# Reading an arginine-rich patch: antibody substitutions against a DUF4873 protein

The target is a DUF4873 domain-containing protein from Nocardiaceae, or possibly a single domain of it. DUF stands for "domain of unknown function". The binder is an antibody Fv, made of a heavy (VH) and a light (VL) variable domain. All structures and binding outcomes here were computed; none was measured in a laboratory.

Target sequence: MTDFTDEHDEPTGYRGPAHVTVGQHPAVIVDVELSGNFEPISGRFVWRGRVRELTHALGGGVDVSAGTELAVATPDGSGVARVSGTDLWGSHMVDGVTRPPFPMRDDLENTDGLL

Starting binder, VH then VL: VH: QVQLQESGPGLVAPSQSLSITCTVSGFSSTFEYFNWVRQPPGKGLEWLGMIRTDGKTVYNSALKSRLSISKDNSKSQVFLKMNSLHTDDTARYYCARSETDGFEYWGQGTTVTVSS VL: DIVLTQSPASLSASVGETVTITCRASGNINGNSAWYQQKQGKSPQLLVYYLGNLFDGVPSRFSGSGSGTQYSLKINSLQPDDFGSYYCQHYYRTATFGGGTKLEIK

Folding the sequences together gives this model.
């Protein structure tokens, strides 16, 4: 239960359209569902999620396999994630590589007075 | 509004094949993910498989050798075929549609009894 | 394959009580979880998807939470209409349902 009362209900992610770039291909706009949390053992903010319909948006012929890095840009920022596989719907599941493309919980504490 | 209606044979003999049709009507989106789920009498839900928008399929690994899911978009129909039936395959069979996450829309199900 | 262990298998509670049903995954499902209610003789109905998002029309007294391998459904202020069976589900790479929880009103 330590993980979820105040921290669990806080918005620490992003759901909505994002510009996603794979390698040298033009960016596409797809829906993403990203979330993260501070991981006490590693001492780092970890984030992950999924990228919906990426293969369809790319028009085929683009290999998006495990290990592929995606540049993800949302209205709240940008970051890089690495594909870990596909989910039931064929969405690309991703693990964050850089800082997330959305405000982190710690950043929200620092920016509560700004916006 | 999305509606799903399953139609199946009712009674089938062991070792034979089961064919069930799911007819879909109402609002349709570009996200067309159709699942088959069964429920033996008095027991829980068991996912059988999914057909995705592009026609690719994913199956329950324990059953995949006996399962085939297909669709006919022109008729708004999704099909389940299961071969080599056992009496343990007696269940209510549901089709369910996903648009975002989880299985949002369910048919009422059709009961299939596998018995001699 | 990821196995879901749902507990308890059955639960009795009075109207107005708060109950919690848990679902433990054998591997990380990264929030790819859902909860369903099934009333006797009816089809399952989606309650919660992807962590704690309520499906359209689901009362706010239902709440879902979890991370990694542990997920919960909480029902506050239990109503007579809430009795029935509840199933957790993951949809990470395939789909699997938990064994179910039969909720009976005392």
């Amino acid at each position: 239960m330590t993980d979820f009362t105040d921290e669990h209900d806080e918005p620490t992610g992003y759901r909505g359209p994002a510009h996603v770039t794979v390698g040298q291909h033009p960016a596409v706009i797809v829906d993403v569902e990203l979330s993260g949390n501070f991981e006490p053992i590693s001492g780092r903010f970890v984030w992950r999620g999924r990228v919906r319909e990426l293969t369809h948006a790319l028009g085929g012929g683009v290999d998006v396999s495990a290990g592929t890095e995606l540049a993800v840009a949302t209205p709240d920022g940008s970051g890089v994630a690495r594909v870990s596989g596909t989910d039931l719907w064929g969405s690309h599941m991703v693990d964050g590589v850089t800082r997330p493309p959305f405000p982190m919980r710690d950043d929200l504490e620092n920016t509560d007075g700004l916006l | 509004q999305v509606q799903l209606q399953e139609s199946g044979p009712g009674l089938v003999a062991p070792s034979q094949s089961l064919s069930i049709t799911c007819t879909v009507s109402g609002f349709s989106s570009t996200f067309e993910y159709f699942n088959w789920v069964r429920q033996p009498p008095g027991k829980g839900l068991e996912w059988l498989g999914m057909i995705r928008t592009d026609g690719k399929t994913v199956y329950n690994s324990a059953l995949k050798s006996r399962l085939s899911i297909s669709k006919d978009n022109s008729k708004s129909q999704v099909f389940l075929k299961m071969n080599s039936l056992h009496t343990d395959d007696t269940a209510r069979y549901y089709c369910a549609r996903s648009e975002t996450d989880g299985f949002e829309y369910w048919g009422q199900g059709t009961t299939v009894t596998v018995s001699s | 394959d990821i196995v879901l262990t749902q507990s308890p298998a059955s639960l009795s509670a009075s109207v107005g009580e708060t109950v919690t049903i848990t679902c433990r995954a054998s591997g990380n499902i990264n929030g790819n979880s859902a909860w369903y209610q099934q009333k006797q003789g009816k089809s399952p109905q989606l309650l919660v998807y992807y962590l704690g998002n309520l499906f359209d029309g689901v009362p706010s007294r239902f709440s879902g939470s979890g991370s990694g391998t542990q997920y919960s459904l909480k029902i506050n202020s239990l109503q007579p209409d809430d009795f029935g069976s509840y199933y957790c589900q993951h949809y990470y790479r395939t789909a699997t349902f938990g064994g179910g929880t039969k909720l009976e009103i005392k």

Residues are numbered sequentially along each chain, not by an antibody scheme.

The site mixes two characters. One part is charged: the target's Arg48, Arg50 and Arg52 lie near Glu33 and Glu53. The other is greasier, with Leu88 and Trp89 on a loop and Met93 on a strand. In the starting model, VH covered Leu88 and Trp89 with Trp47, Met50, Val58 and Phe103, while VH Asp101 formed salt bridges with Arg50 and Arg52. VL reached Arg48 and Arg50 through two asparagines, and Leu88, Trp89 and Met93 through its third loop.

Each round below tested substitutions on the reference, meaning the best design so far. Try guessing each result before reading on.

## VL Tyr49→Trp + VL Arg93→Val

VL Tyr49, a framework residue, only grazed the target's Arg15. VL Arg93, in the third loop, used its side chain to hydrogen-bond the backbone of Ser84 and also lay against Met93. Predicted affinity was essentially unchanged, so the reference stayed. Trp49 made no lasting contact, and Val93 brushed Thr86, Asp87, Leu88 and Met93. The lost hydrogen bond was perhaps worth little here, though the paired edits could also have offset each other.

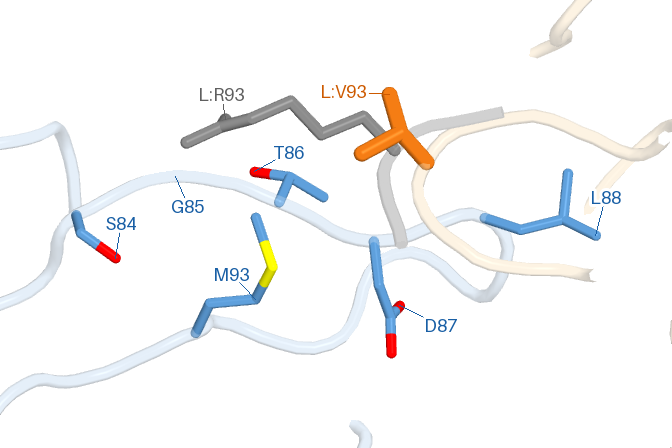
VL Arg93→Val near the target's Ser84 and Met93, with the old side chain in gray, the new one in orange and target residues in blue. These views use one predicted model apiece and draw its polar contacts as dashes; only those that persist from model to model count as bonds in the text.

## VL Asn30→Asp

VL Asn30, in the first loop, hydrogen-bonded the target's Arg48 and rested against it. The substitution added a negative charge facing a positive one. By the model, the variant was about as likely to bind as before, and the reference stayed. Asp30 did form a salt bridge with Arg48, but in place of the hydrogen bond, which may have made it an even trade.

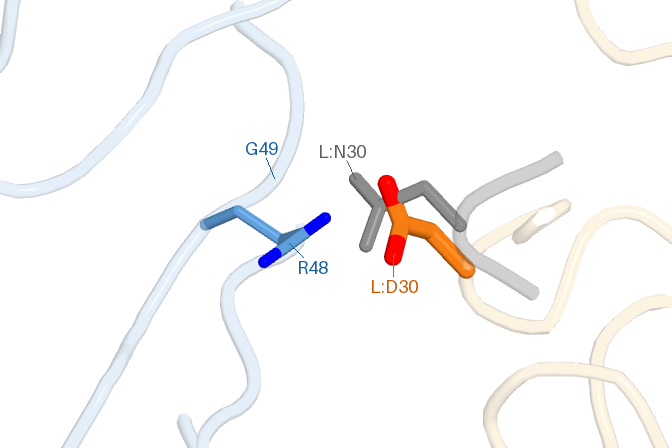
VL Asn30→Asp beside the target's Arg48 and Gly49.

## VH Thr100→Val + VL Tyr92→Arg

VH Thr100, in the third loop, hydrogen-bonded the target's Arg52 through its own backbone. VL Tyr92 paired backbone to backbone with Leu88 and set its ring against Met93. The pair left predicted affinity level, and neither edit was kept. Both backbone hydrogen bonds survived, while the contact with Met93 went. Bonds made by the backbone can outlast a change of side chain, which may explain the small effect.

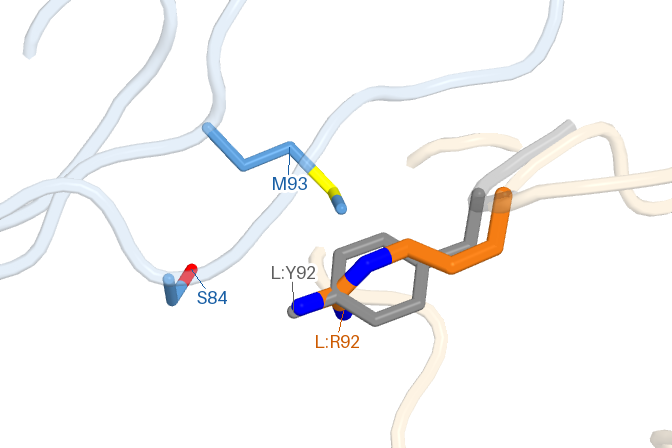
VL Tyr92→Arg near the target's Ser84 and Met93.

## VH Tyr33→Asn + VH Phe103→Tyr

VH Tyr33, in the first loop, hydrogen-bonded the target's Glu53 and lay against Trp89. VH Phe103, in the third, covered Leu88. With both replaced, the design was less likely to bind, by the model, and the reference stood. The variant's pose was too uncertain to read new contacts from. Losing an aromatic ring beside Trp89 and adding a polar hydroxyl near Leu88 are both plausible causes, and this round cannot separate them.

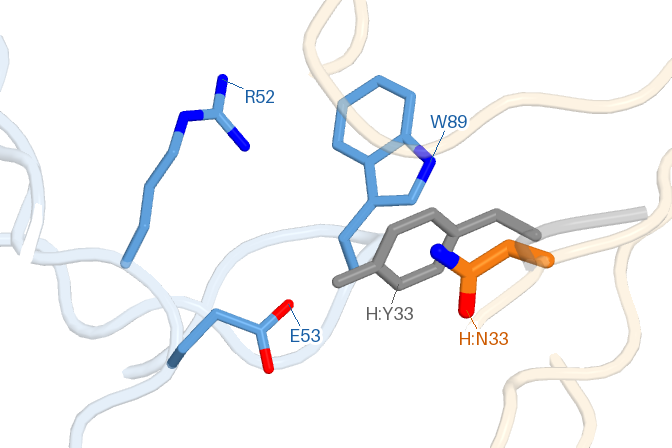
VH Tyr33→Asn near the target's Arg52, Glu53 and Trp89.

## VL Asn32→Leu

VL Asn32, in the first loop, hydrogen-bonded the target's Arg50. Leucine gives up that bond for a greasy side chain. Predicted affinity rose, and VL Leu32 was carried forward. It nestled against Asp87 and Met93, and the neighbouring third loop gained hydrogen bonds: Tyr91 with Leu88, Tyr92 with the backbone of Ser84, and Arg93, backbone to backbone, with Thr86. Nonpolar contact with Met93 probably more than repaid the lost bond.

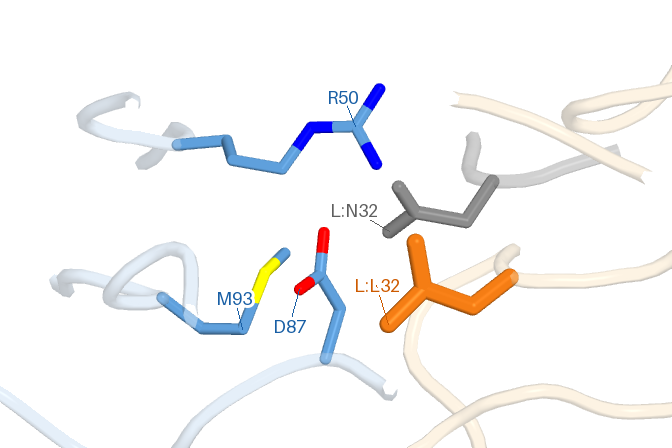
VL Asn32→Leu near the target's Arg50, Asp87 and Met93.

## VH Glu99→Met

VH Glu99, in the third loop, had no lasting contact with the target. Methionine swaps its negative charge for a flexible, nonpolar chain. The variant was less likely to bind, by the model, and was dropped. Met99 did no more than brush Trp89. The contacts do not explain the loss.

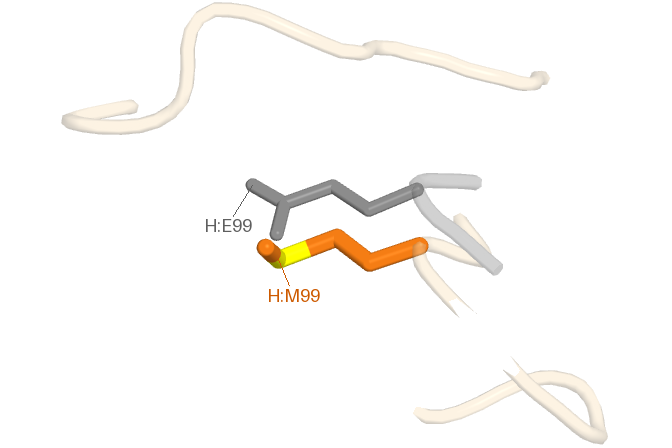
VH Glu99→Met, with no target residue close enough to be drawn.

## VL Asn53→Arg + VL Arg93→Ser

VL Asn53, in the second loop, made no lasting contact. VL Arg93 was now pairing backbone to backbone with the target's Thr86. Together the edits moved an arginine, in effect, from one loop to another. The predicted affinity rose, and both substitutions joined the reference. Arg53 formed a salt bridge with Glu33, despite sitting near the like-charged Arg15 and Arg50, and Ser93 kept the bond to Thr86. The new salt bridge is the likelier source of the gain, but the edits arrived together and the credit stays shared.

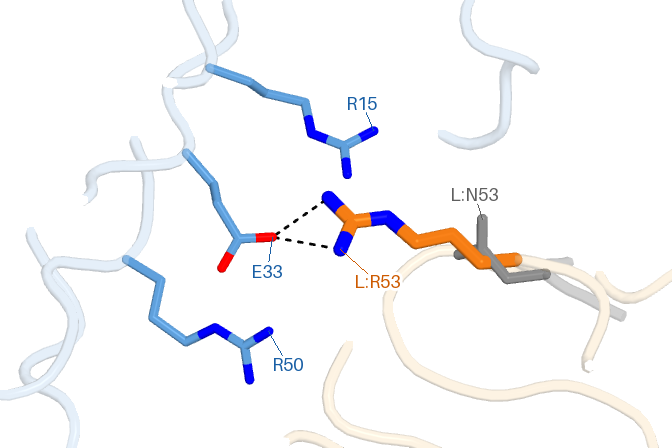
VL Asn53→Arg near the target's Arg15, Glu33 and Arg50.

## VL Leu32→Arg

This round returned to VL position 32, where the leucine lay against the target's Asp87 and Met93. Arginine is longer and positively charged. By the model, the design became far less likely to bind, and Leu32 stayed. Arg32 ended up near the target's Arg50, the whole pose shifted, and VL Tyr50 lost its contacts with Arg50 and Met93. Repulsion between like charges, along with the lost nonpolar contact, fits this large drop.

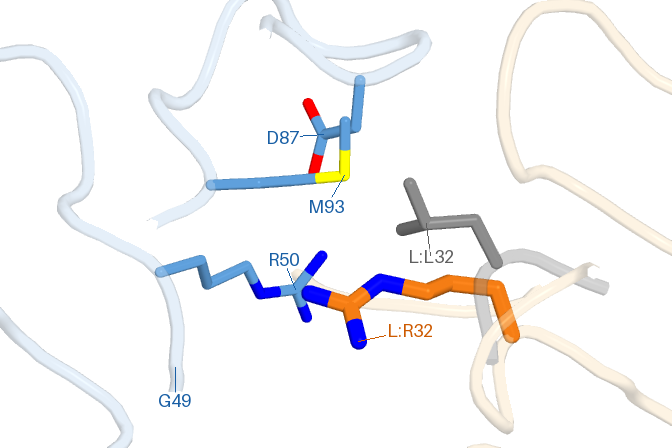
VL Leu32→Arg near the target's Arg50, Asp87 and Met93.

## VH Met50→Ala + VH Gly102→Leu

VH Met50, in the second loop, covered the target's Leu88 and Trp89. VH Gly102, in the third, only skimmed Trp89. One edit trimmed a side chain and the other added one. Predicted affinity fell sharply, and the reference was unchanged. The model gave no trustworthy pose, so new contacts cannot be described. Alanine would leave less nonpolar surface for Leu88 and Trp89, but leucine in place of a flexible glycine could be equally to blame.

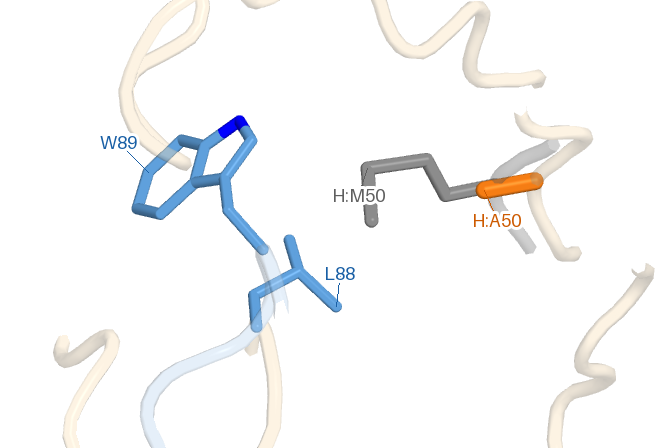
VH Met50→Ala, laid onto the earlier design's pose, near the target's Leu88 and Trp89.

## VH Asp101→Met + VL Asn30→Phe

VH Asp101, in the third loop, held salt bridges with the target's Arg50 and Arg52. VL Asn30 now just touched Ser84 and Met93. Both replacements are nonpolar. The pair was less likely to bind, by the model, and neither was adopted. Met101 merely grazed Trp89, Phe30 merely grazed Met93, and VH Val58 and Phe103 lost contacts with Leu88 and Trp89 respectively. Losing a negative charge between two arginines is a reasonable suspect, though the paired edit leaves doubt.

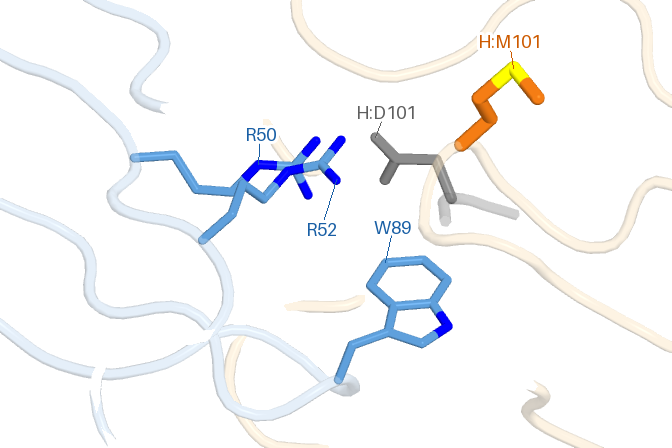
VH Asp101→Met near the target's Arg50, Arg52 and Trp89.

## VH Tyr33→Arg

VH Tyr33 was tested alone this time. It still hydrogen-bonded the target's Glu53 and lay against Trp89. Predicted affinity held steady, and the tyrosine was retained. Arg33 kept the contact with Trp89 but lost the bond to Glu53 and came close to the like-charged Arg52. The preserved contact with Trp89 may be what cushioned the change.

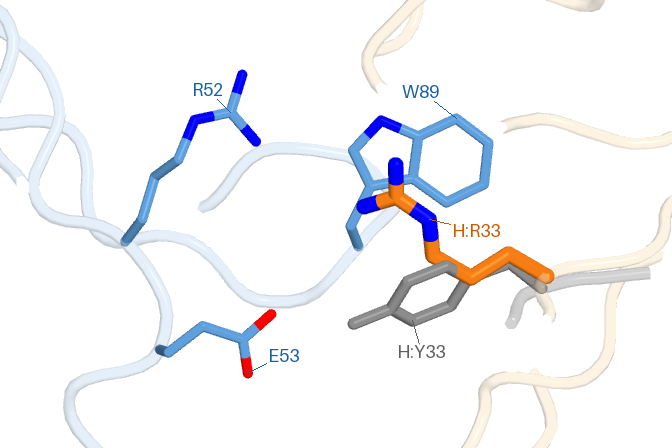
VH Tyr33→Arg near the target's Arg52, Glu53 and Trp89.

## VL Ser93→Lys

VL Ser93 paired backbone to backbone with the target's Thr86. Lysine brings a long, positively charged side chain. The variant was less likely to bind, by the model, and Ser93 remained. The backbone pairing was still there, so the contacts do not account for the decline.

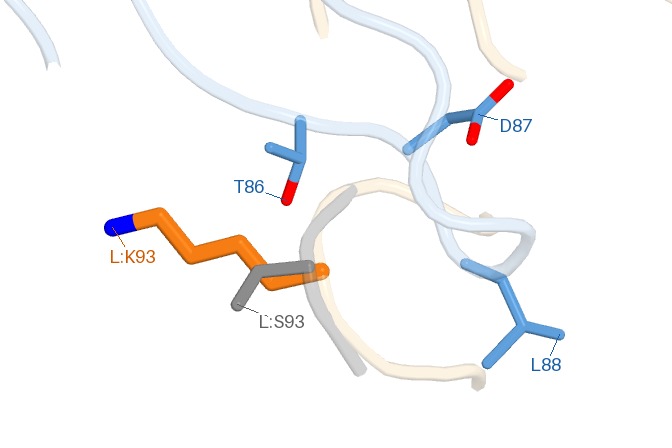
VL Ser93→Lys near the target's Thr86, Asp87 and Leu88.

## VH Ser98→Thr + VH Asp101→Phe

VH Ser98 both hydrogen-bonded and lay against the target's Trp89. VH Asp101 again supplied the salt bridges with Arg50 and Arg52. Threonine is a small step from serine; phenylalanine for aspartate is a drastic one. Predicted affinity dropped steeply, and neither edit was kept. Thr98 preserved both contacts with Trp89, while Phe101 rested on Arg50 without a charge to offer it. That points towards position 101, pending a test of Thr98 alone.

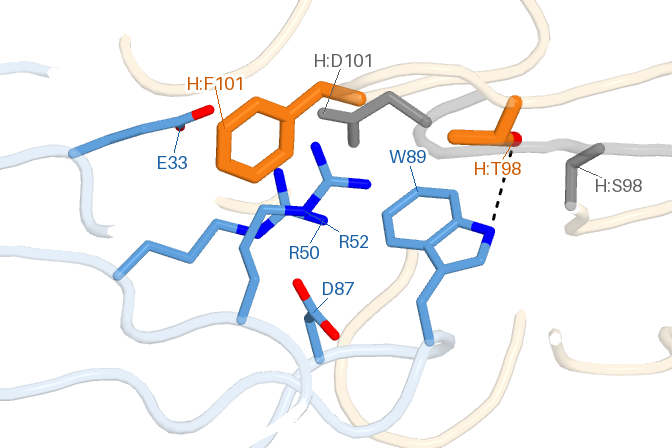
VH Ser98→Thr and VH Asp101→Phe near the target's Glu33, Arg50, Arg52 and Trp89.

## VH Ser98→Thr

Here was that test: the same serine, with the same two contacts to the target's Trp89, and aspartate left in place at 101. The design became more likely to bind, by the model, and VH Thr98 entered the reference. It lost the hydrogen bond but still lay against Trp89. Threonine's extra methyl group probably suits that large aromatic surface. The result also places the previous round's fall on Phe101, at least in Thr98's company.

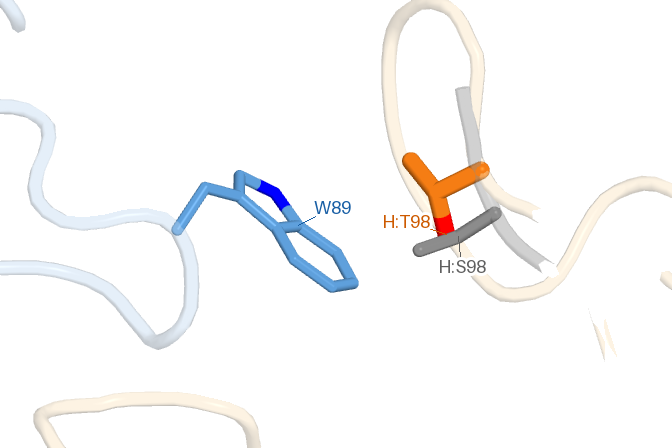
VH Ser98→Thr against the target's Trp89.

## VL Ala95→Ser

VL Ala95, in the third loop, lightly touched the target's Leu88. Serine is nearly as small but polar. Predicted affinity did not move appreciably, and alanine stayed. Ser95 made the same light touch, so a small change at a marginal contact is the simplest reading.

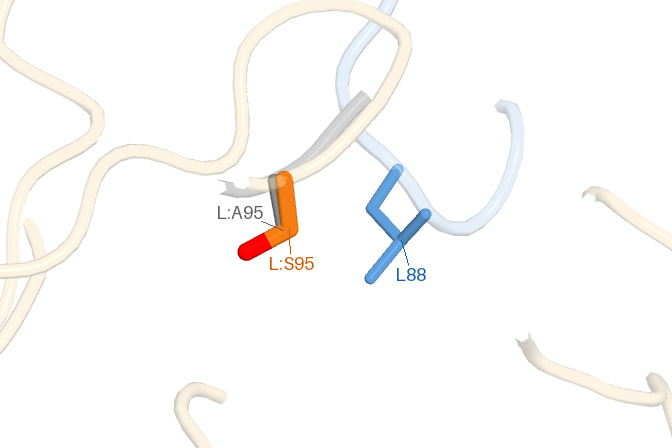
VL Ala95→Ser near the target's Leu88.

## VH Asp101→Pro

In the updated reference, VH Asp101 kept a salt bridge with the target's Arg50 while sitting near the like-charged Glu33. Proline removes the charge and stiffens the loop. By the model, binding became far less likely, and the aspartate stayed. Pro101 touched Arg50 and Trp89, but VH Thr100 lost its backbone hydrogen bond to Arg52. The missing salt bridge is the likeliest reason.

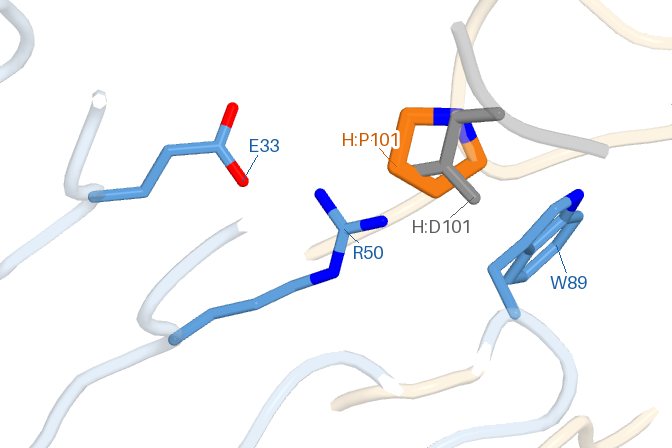
VH Asp101→Pro near the target's Glu33, Arg50 and Trp89.

## VH Asp101→Tyr

The same aspartate, with the same salt bridge to the target's Arg50 and the same uneasy proximity to Glu33, was replaced by tyrosine, which is uncharged but can hydrogen-bond. Predicted affinity again fell steeply, and the edit was rejected. Tyr101 hydrogen-bonded Glu33 and lay against both Glu33 and Arg50, yet the pose shifted and VL Tyr50 lost its contacts with those two residues. New contacts apparently could not replace the negative charge facing Arg50.

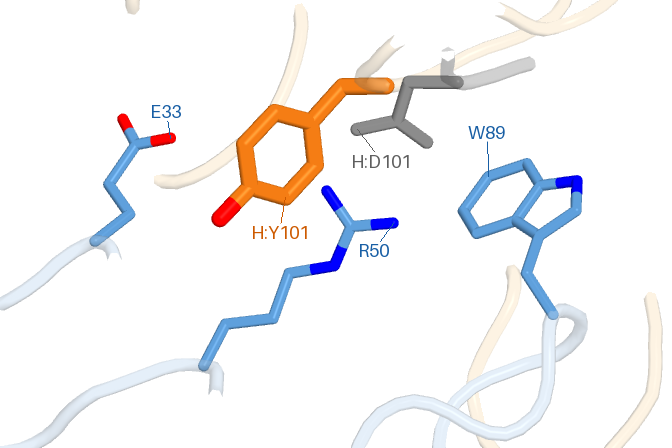
VH Asp101→Tyr near the target's Glu33, Arg50 and Trp89.

## The final design

The best design overall was the reference after VH Ser98→Thr. It combines that substitution with VL Asn32→Leu, VL Asn53→Arg and VL Arg93→Ser, and is predicted to be far more likely to bind than the start.

Final binder, VH then VL: VH: QVQLQESGPGLVAPSQSLSITCTVSGFSSTFEYFNWVRQPPGKGLEWLGMIRTDGKTVYNSALKSRLSISKDNSKSQVFLKMNSLHTDDTARYYCARTETDGFEYWGQGTTVTVSS VL: DIVLTQSPASLSASVGETVTITCRASGNINGLSAWYQQKQGKSPQLLVYYLGRLFDGVPSRFSGSGSGTQYSLKINSLQPDDFGSYYCQHYYSTATFGGGTKLEIK

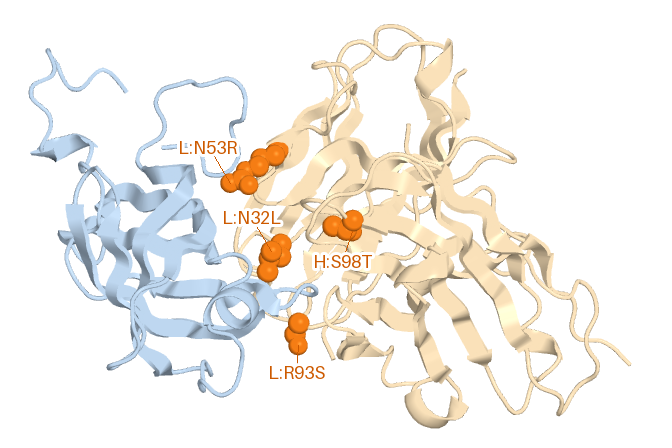
The whole final complex, with the target in pale blue, the binder in pale orange and the side chains that differ from the start as orange spheres.

## What this target wants from a binder

The predictions favor a negative charge at VH 101, facing the target's Arg50. Methionine, phenylalanine, proline and tyrosine all did worse there, though the methionine came with a second edit. Contact with Arg50 alone was not enough.

At VL 32 they favor a nonpolar side chain against Met93: leucine beat asparagine, and arginine, close to Arg50, was strongly disfavored. At VH 98, beside Trp89, threonine beat serine.

Arginine at VL 53 looks useful for reaching Glu33, but it was only tested alongside VL Ser93. At VL 93 itself, serine was preferred to lysine, for reasons the contacts do not show.

Other positions call for caution. VH Tyr33 tolerated arginine, which kept the contact with Trp89; asparagine did badly, but only together with a change at VH Phe103. VH Met50 and Gly102 are best left alone until tested separately. VH Glu99 is also worth keeping, even without a clear contact to explain it.

In short, the predictions favor a well-placed acid for Arg50, nonpolar surface for Met93 and Trp89, and no added positive charge beside the arginines unless, as at VL 53, an acidic partner is within reach.